The target is a phosphotyrosine protein phosphatase I domain-containing protein from Chloroflexota, and the binder is a nanobody. Every structure here, and every rise, fall or tie in affinity, is a computed estimate rather than a measurement.

Target sequence: MPEILVVCTANICRSPVVEALLKIKLQENGRSHWTVHSAGTWATVSRGPSRYSLKLMQEQGIDIRDHRAKMVDENAVARADLVLGMETGHVEALQAEFPEHAHKIHLLSELVGRHYSIQDPYGKDEDEYRQMVREVISILDNGLGQLIAWVEGAA

Starting nanobody: QVQLQESGGGLVQAGGSLRLSCAASGTTISTLNMGWYRQAPGKEREFVAAINSRHFTKYADSVKGRFTISRDNAKNTVYLQMNSLKPEDTAVYYCAVLNVQYGRFDNADYWGQGTQVTVSS

Computed backbone of the complex, before any changes:
């Protein structure tokens, strides 16, 4: 069963949003049996999602209240068929710690042929979170084909 | 109680290397976030490097590529390998147990006494 891991720093603002939106996108594309998880490189274990990420997902009809932050570990990376980092620093850190898995670790913006970090909205106002969510939606809408190709090409 | 003892500081020529050690007692570091800070005369203490229990690291931009933080949990010790040293690296270096909240590196629960590093030109 294909598995995708999404990684950000704290696993409360960005990667839970990507996890939730990607699950829906895969379901809409006939891949409801694919699993998506998220984790952080510096997570505070068991923290719930940030207030604005929770609100904005609710506006999309998605309830992420049960999300609990977790640290990325070797088992999660090894099990995943694709690992997506939000920032270049996440990709660099993951590749340095797990060099045998470097081939499946990519930056989220690479899904659309770009190479930029999704900015951390933590500590900023709701408009910054909305920009992050809109940017993630755009990347997933335009990049799903590339994501599927990576996951199925690795099989 | 928790104590952090730094060692390995000293005088070194520019371009040289030093390895700092931080031995912890009164706690086991294996589950802790550990880091290094430094304070030059007349300046505020600044972040240098951190390592968490999963071996993920974070570096200040000024030291990235030159310094390497590592940990040896069996020896309850954290290291800072400092290469290609510059006069601007001159400072007192402090080991710390960090309280990383929301990916922020500006809080520490415990501090060492510090070790002087002096880089001459």
């Amino acid at each position: 069963m294909p598995e995708i891991l999404v990684v950000c720093t704290a696993n409360i603002c960005r990667s839970p949003v990507v996890e939730a939106l990607l699950k829906i996108k895969l379901q809409e594309n006939g891949r409801s049996h694919w699993t998506v998880h998220s984790a952080g490189t510096w997570a505070t274990v068991s923290r719930g999602p940030s207030r604005y990420s929770l609100k904005l997902m609710q506006e999309q009809g998605i309830d992420i209240r049960d999300h609990r932050a977790k640290m990325v570990d070797e088992n999660a990376v090894a099990r995943a068929d694709l690992v997506l980092g939000m920032e270049t620093g996440h990709v660099e850190a993951l590749q340095a710690e797990f060099p045998e898995h470097a081939h499946k670790i990519h930056l989220l913006s690479e899904l659309v042929g770009r190479h930029y970090s999704i900015q951390d909205p933590y500590g900023k106002d709701e408009d910054e979170y909305r920009q992050m969510v809109r940017e993630v939606i755009s990347i997933l809408d335009n990049g799903l084909g590339q994501l599927i190709a990576w996951v199925e090409g690795a099989a | 109680q928790v104590q952090l003892q730094e060692s390995g500081g000293g005088l070194v020529q520019a371009g040289g290397s030093l390895r700092l050690s931080c031995a912890a007692s009164g706690t086991t570091i294996s589950t802790l976030n550990m880091g290094w800070y430094r304070q030059a005369p007349g300046k505020e203490r600044e972040f240098v490097a951190a390592i968490n229990s999963r071996h993920f690291t974070k570096y200040a931009d000024s030291v990235k590529g030159r310094f390497t933080i590592s940990r040896d949990n069996a020896k309850n010790t954290v290291y800072l390998q400092m290469n290609s040293l510059k006069p601007e690296d001159t400072a007192v270096y402090y080991c710390a147990v960090l309280n990383v909240q929301y990916g922020r590196f500006d809080n520490a629960d415990y501090w060492g006494q510090g070790t002087q590093v002096t880089v001459s030109s």

Residues are numbered sequentially along each chain, not by an antibody scheme. The starting design gathers around Trp42, in a target loop, using Asn33 (CDR1), Ala50 and Asn52 (CDR2), and Val100 and Phe105 (CDR3). Asn52 also hydrogen-bonds to the backbone of target Thr41.

On one side, binder Phe56 lies against target Thr41, Val72, Ala93, Leu94, Glu97 and Phe98, while binder Arg54 meets Met71 and Asp73. On the other, binder Tyr102 contacts target Ile12, Arg47 and Tyr122, hydrogen-bonding to Arg47, and binder Arg104 rests on Tyr122. Each mutant is compared with the baseline, the best design so far.

## Mutant 1

Problem: What does His55→Tyr/Phe56→Met do in CDR2?

Solution: Predicted affinity falls sharply, and no reliable pose emerges. In the baseline, His55 only grazes target Glu97, while Phe56 covers a largely hydrophobic patch. Tyrosine adds bulk and methionine trades a rigid ring for a flexible chain, but the contacts do not explain so large a loss.

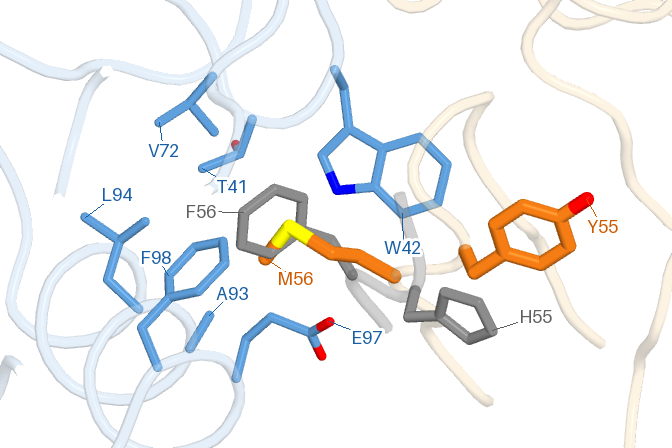
His55→Tyr/Phe56→Met near target Val72, Glu97 and Phe98, with old side chains gray, new ones orange and target residues blue. In every panel, a dashed line is a polar contact in that particular model; a bond that most other predictions lack is treated as absent in the text.

## Mutant 2

Problem: How does Arg54→Lys/Phe56→Gly/Tyr102→Phe compare?

Solution: Predicted affinity falls, and the nanobody shifts. Lys54 keeps target Met71 but loses Asp73. Gly56, with no side chain, gives up the hydrophobic patch and just brushes Trp42. Phe102 lacks the hydroxyl and leaves Ile12, Arg47 and Tyr122, only skimming Asp120. A new hydrogen bond from binder Asn33 to the Trp42 backbone apparently cannot offset losses on both flanks.

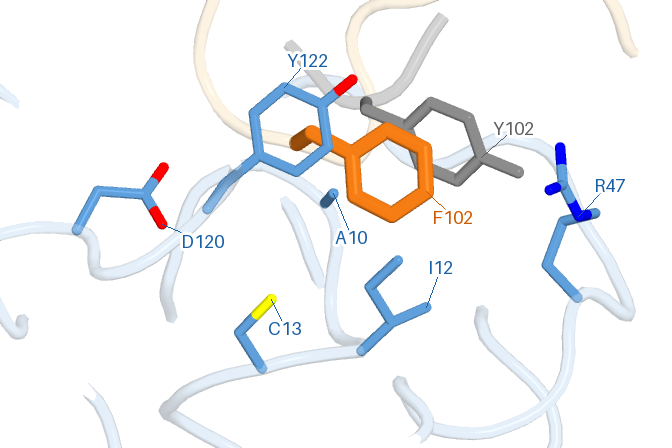
Tyr102→Phe with target Ile12, Arg47, Asp120 and Tyr122.

## Mutant 3

Problem: What follows from Tyr102→Phe/Gly103→Ala/Phe105→His in CDR3?

Solution: The result is a steep fall in predicted affinity, with no dependable placement. Phe102 has no hydroxyl to offer target Arg47, and His105 brings a more polar ring to the position facing Trp42. Gly103 lay at the fringe of target Thr9 and Ala10, where alanine might strain the loop. Any of these could contribute.

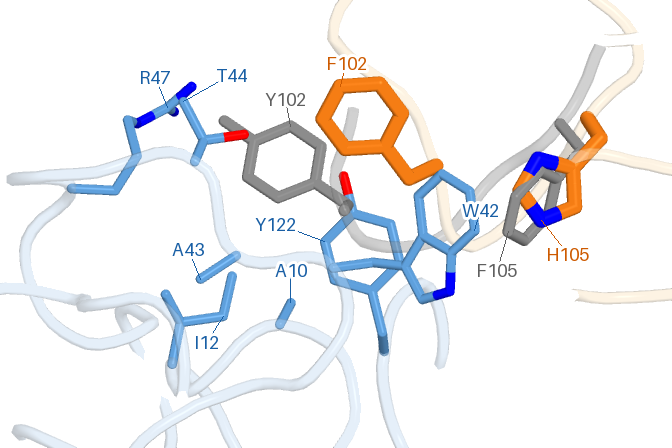
Tyr102→Phe/Phe105→His overlaid on the baseline pose, near target Ile12, Trp42 and Arg47.

## Mutant 4

Problem: Where does Asn33→Asp/Phe56→Met lead?

Solution: Predicted affinity rises, and this becomes the baseline. Asp33, similar in shape to asparagine but charged, stays against target Trp42. Met56 retains Thr41, Val72, Glu97 and Phe98 while releasing Ala93 and Leu94. Binder His55 now settles on Glu97, and Arg54 loses Asp73.

Methionine can evidently serve on this patch, so it does not by itself account for the first mutant. Neither mutation can be credited alone.

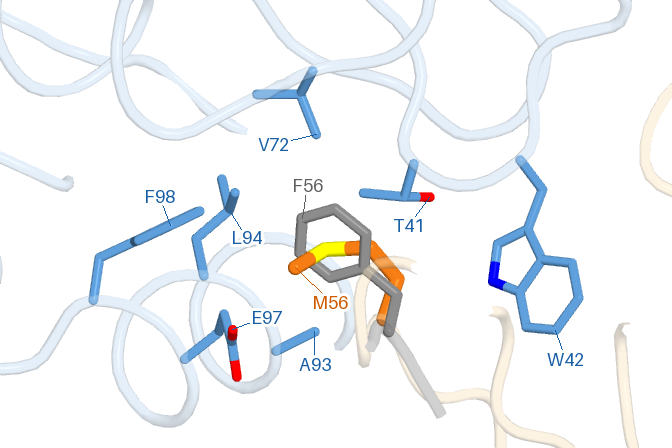
Phe56→Met among target Thr41, Val72, Glu97 and Phe98.

## Mutant 5

Problem: What is the effect of Asn52→Gln/His55→Leu?

Solution: Predicted affinity falls a long way, leaving no trustworthy pose. Asn52 bonded to the target's Thr41 backbone while touching Trp42, and glutamine's extra carbon may carry the amide out of position. Leu55 also removes a polar partner from Glu97.

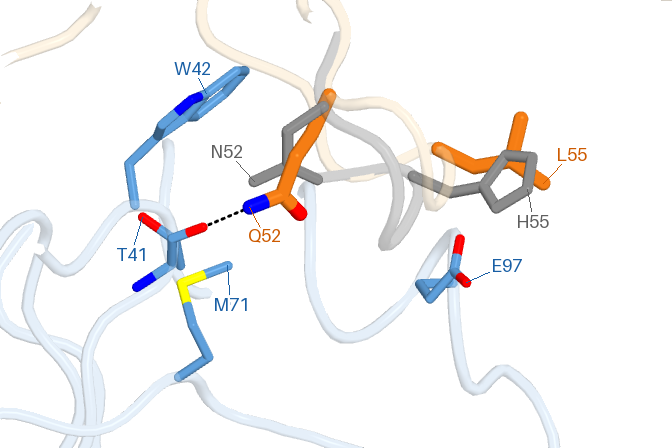
Asn52→Gln/His55→Leu beside target Thr41, Trp42 and Glu97.

## Mutant 6

Problem: How does the design respond to Arg54→His/His55→Tyr/Arg104→Gln?

Solution: It gains in predicted affinity, and all three mutations join the baseline. His54 keeps target Met71, and Tyr55 keeps Glu97. Gln104 still lies on Tyr122 and adds a hydrogen bond to Asp120, whose carboxylate suits an amide donor. Binder Asp33 also gains a hydrogen bond to Trp42.

These bonds may explain the rise, though no mutation is isolated. The Tyr55 and Met56 pair from the first mutant is now accommodated, which suggests that its neighbors matter.

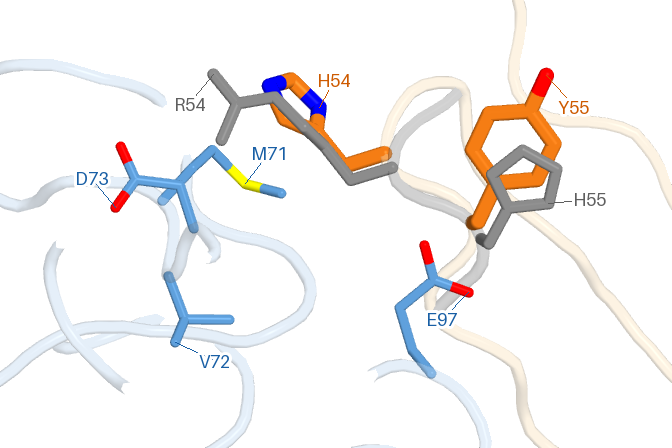
Arg54→His/His55→Tyr next to target Met71 and Glu97.

## Mutant 7

Problem: What happens with Asn52→Tyr/Met56→Asn/Lys58→Trp?

Solution: A large fall in predicted affinity follows, and the complex cannot be modelled with confidence. Tyr52 replaces the small amide that bonded to target Thr41. Asn56 is short and polar where methionine reached Val72 and Phe98, and Trp58 adds bulk where lysine scarcely met Trp42. Crowding and lost hydrophobic contact are both plausible.

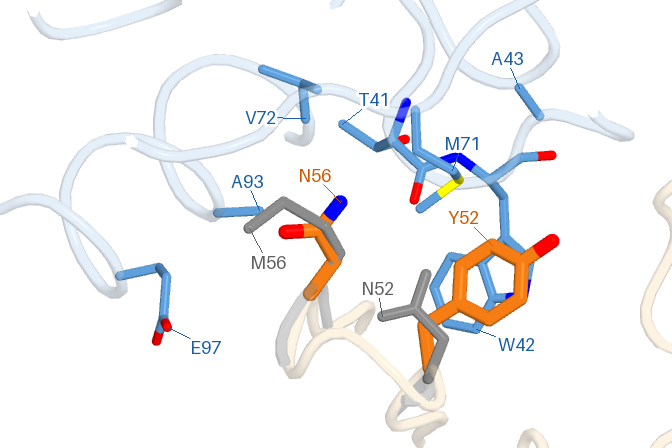
Asn52→Tyr/Met56→Asn overlaid on the baseline pose, near target Thr41, Trp42 and Val72.

## Mutant 8

Problem: How does Tyr55→Trp/Phe105→Leu fare?

Solution: Predicted affinity falls heavily, with no convincing pose. Tyr55 rested on target Glu97, where tryptophan may be too large. Leu105 remains hydrophobic but lacks the flat aromatic face that phenylalanine could offer Trp42.

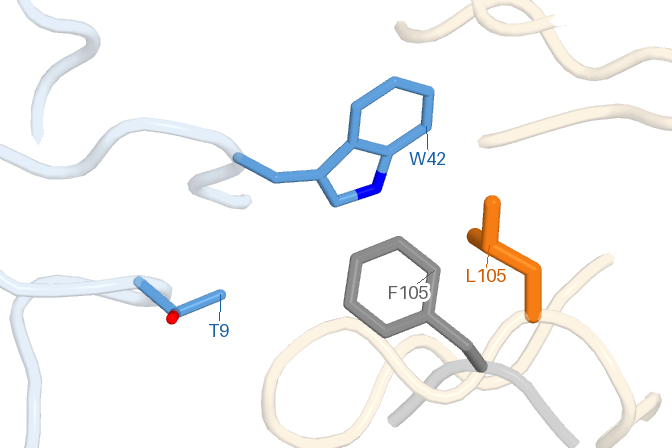
Phe105→Leu near target Thr9 and Trp42.

## Mutant 9

Problem: What comes of Asp33→Leu/Tyr102→Gly?

Solution: This mutant falls far below the baseline in predicted affinity, and its placement is uncertain. Leucine's side chain cannot reproduce Asp33's hydrogen bond to target Trp42. Glycine removes the ring that spanned Ile12, Arg47 and Tyr122. The center and a flank are probably weakened together.

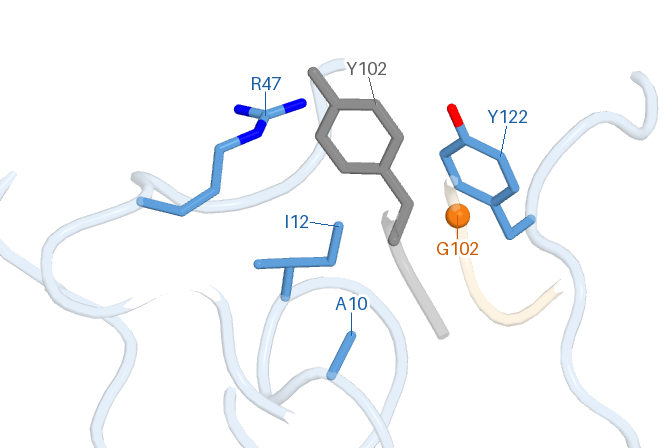
Tyr102→Gly overlaid on the baseline pose, with target Ile12, Arg47 and Tyr122.

## Mutant 10

Problem: Which way does Ala50→Phe/Asn52→Tyr move predicted affinity?

Solution: It falls steeply, and no credible pose is found. Both original side chains are small and touch target Trp42. Aromatic rings there probably crowd the tryptophan, besides removing the amide that bonded to Thr41.

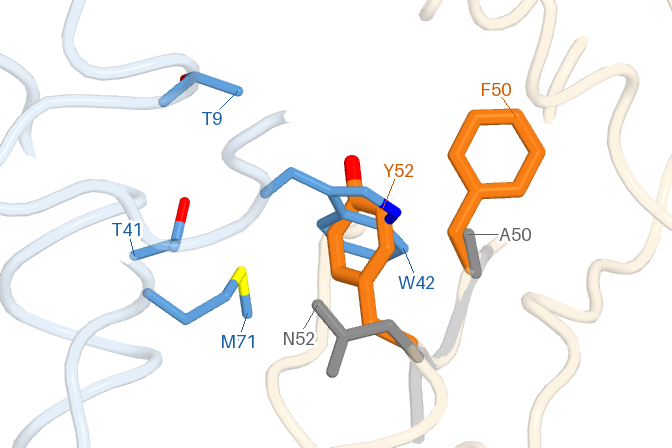
Ala50→Phe/Asn52→Tyr overlaid on the baseline pose, around target Thr41 and Trp42.

## Mutant 11

Problem: What does Val100→Asn/Tyr102→Phe/Phe105→Ile bring to CDR3?

Solution: Predicted affinity falls sharply, without a dependable model of the complex. Val100 and Phe105 gave target Trp42 nonpolar neighbors; one becomes polar and the other branched and aliphatic. Phe102 also drops the hydroxyl from the ring beside Arg47. Their separate costs are unknown.

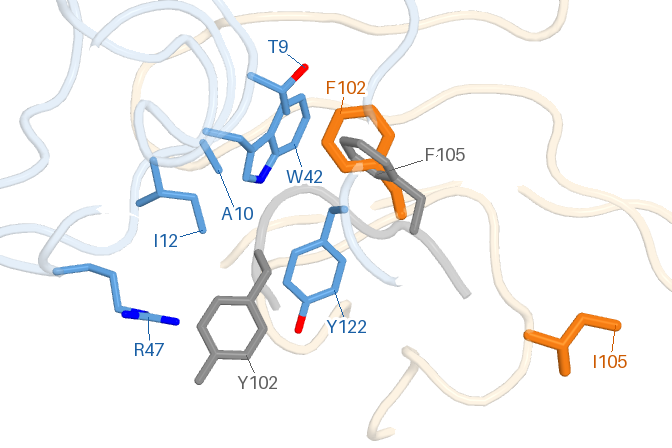
Tyr102→Phe/Phe105→Ile overlaid on the baseline pose, near target Trp42, Arg47 and Tyr122.

## Mutant 12

Problem: What is the outcome of Asn52→Ile/Phe105→Trp?

Solution: Predicted affinity falls markedly, and the pose is unresolved. Isoleucine's side chain cannot hydrogen-bond to target Thr41. Trp105 stays aromatic but needs more room beside Trp42, so the lost bond, the added bulk or both may be responsible.

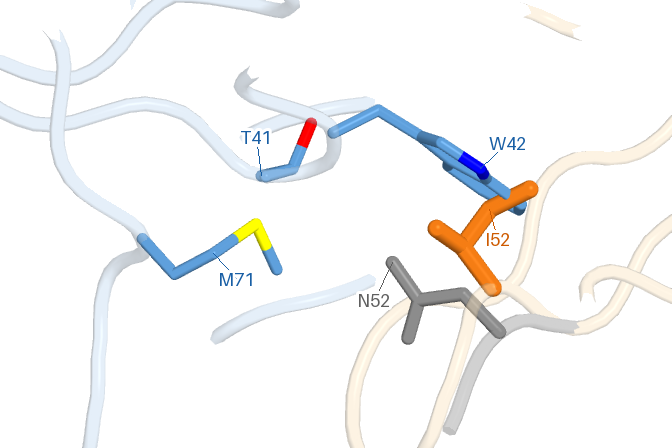
Asn52→Ile overlaid on the baseline pose, beside target Thr41 and Trp42.

## Mutant 13

Problem: How does Tyr55→Arg/Met56→Leu affect the design?

Solution: Predicted affinity is about unchanged, and the baseline stays. Arg55 maintains contact with target Glu97. The shorter Leu56 keeps Thr41 and Glu97 but loses Trp42, Val72 and Phe98, and binder Asp33 loses its hydrogen bond to Trp42. A positive charge near Glu97 might compensate, though no salt bridge is seen.

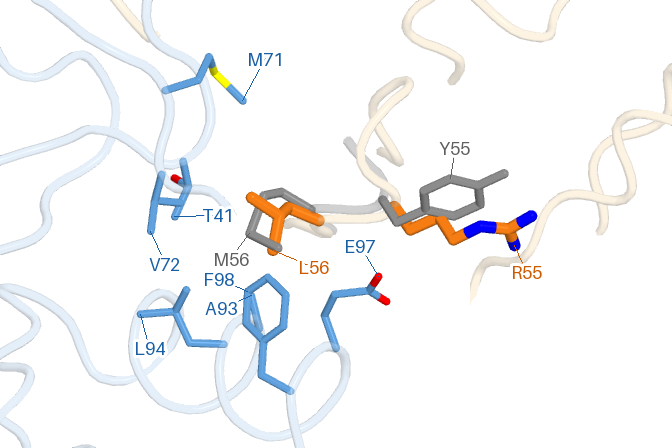
Tyr55→Arg/Met56→Leu near target Thr41, Val72, Glu97 and Phe98.

## Mutant 14

Problem: What results from Val100→Ser/Gln104→Glu?

Solution: The fall in predicted affinity is large, and no reliable pose remains. Serine offers target Trp42 less nonpolar surface than valine did. Glu104 replaces the amide that bonded to Asp120 with a negative charge, which that aspartate would likely repel.

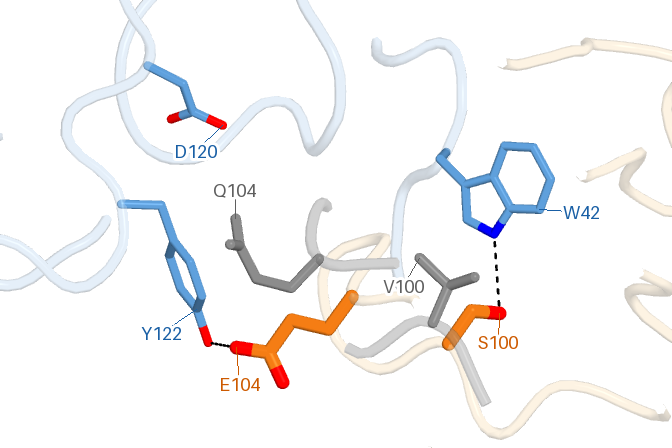
Val100→Ser/Gln104→Glu with target Trp42, Asp120 and Tyr122.

## Mutant 15

Problem: How does Ala50→Phe/Asn52→Tyr/Met56→His turn out?

Solution: Predicted affinity falls far, with no trustworthy placement. His56 puts a polar ring where methionine met target Val72 and Phe98. The bulky pair at 50 and 52, facing Trp42, already caused a steep fall without it, so little can be inferred about histidine itself.

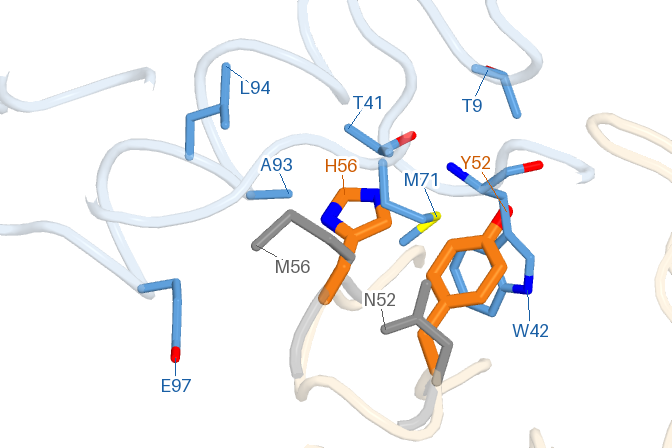
Asn52→Tyr/Met56→His overlaid on the baseline pose, near target Thr41, Trp42 and Glu97.

## What the target asks of a binder

The best design is mutant 6, carrying Asn33→Asp/Arg54→His/His55→Tyr/Phe56→Met/Arg104→Gln. Its predicted affinity is far above the start's, and its modelled interface is moderately confident.

Final nanobody: QVQLQESGGGLVQAGGSLRLSCAASGTTISTLDMGWYRQAPGKEREFVAAINSHYMTKYADSVKGRFTISRDNAKNTVYLQMNSLKPEDTAVYYCAVLNVQYGQFDNADYWGQGTQVTVSS

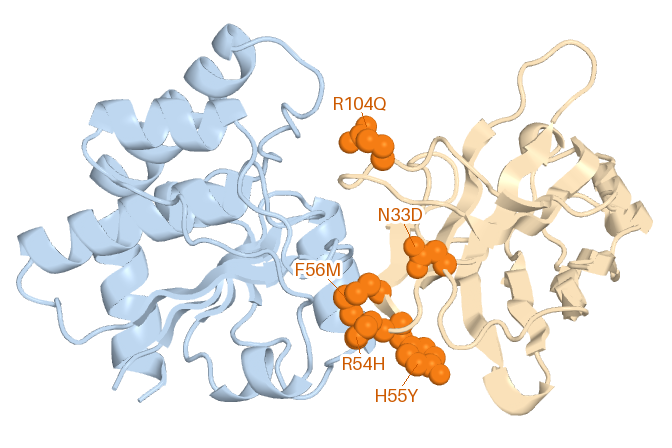
The final complex, with the target pale blue, the binder pale orange and side chains that differ from the start as orange spheres.

The predictions favor a close fit around target Trp42: a hydrogen-bonding Asp33, a small Ala50, nonpolar Val100 and Phe105, and Asn52 bonded to the Thr41 backbone. On one flank they favor a hydrophobic side chain at binder position 56, such as methionine reaching Val72 and Phe98, with His54 on Met71 and tyrosine or possibly arginine at 55 against Glu97. Framework Lys64, never mutated, adds a salt bridge to target Glu92. On the other flank they favor Tyr102 across Ile12, Arg47 and Tyr122, and a neutral Gln104 bonding to Asp120.

They disfavor bulk at binder positions 50 and 52, polar residues at 100, a negative charge at 104 and glycine at 56. Every mutant that replaces Asn52, Tyr102 or Phe105 falls in predicted affinity. Because mutations always came in groups, these preferences are inferences, and the same residue can fare differently among different neighbors.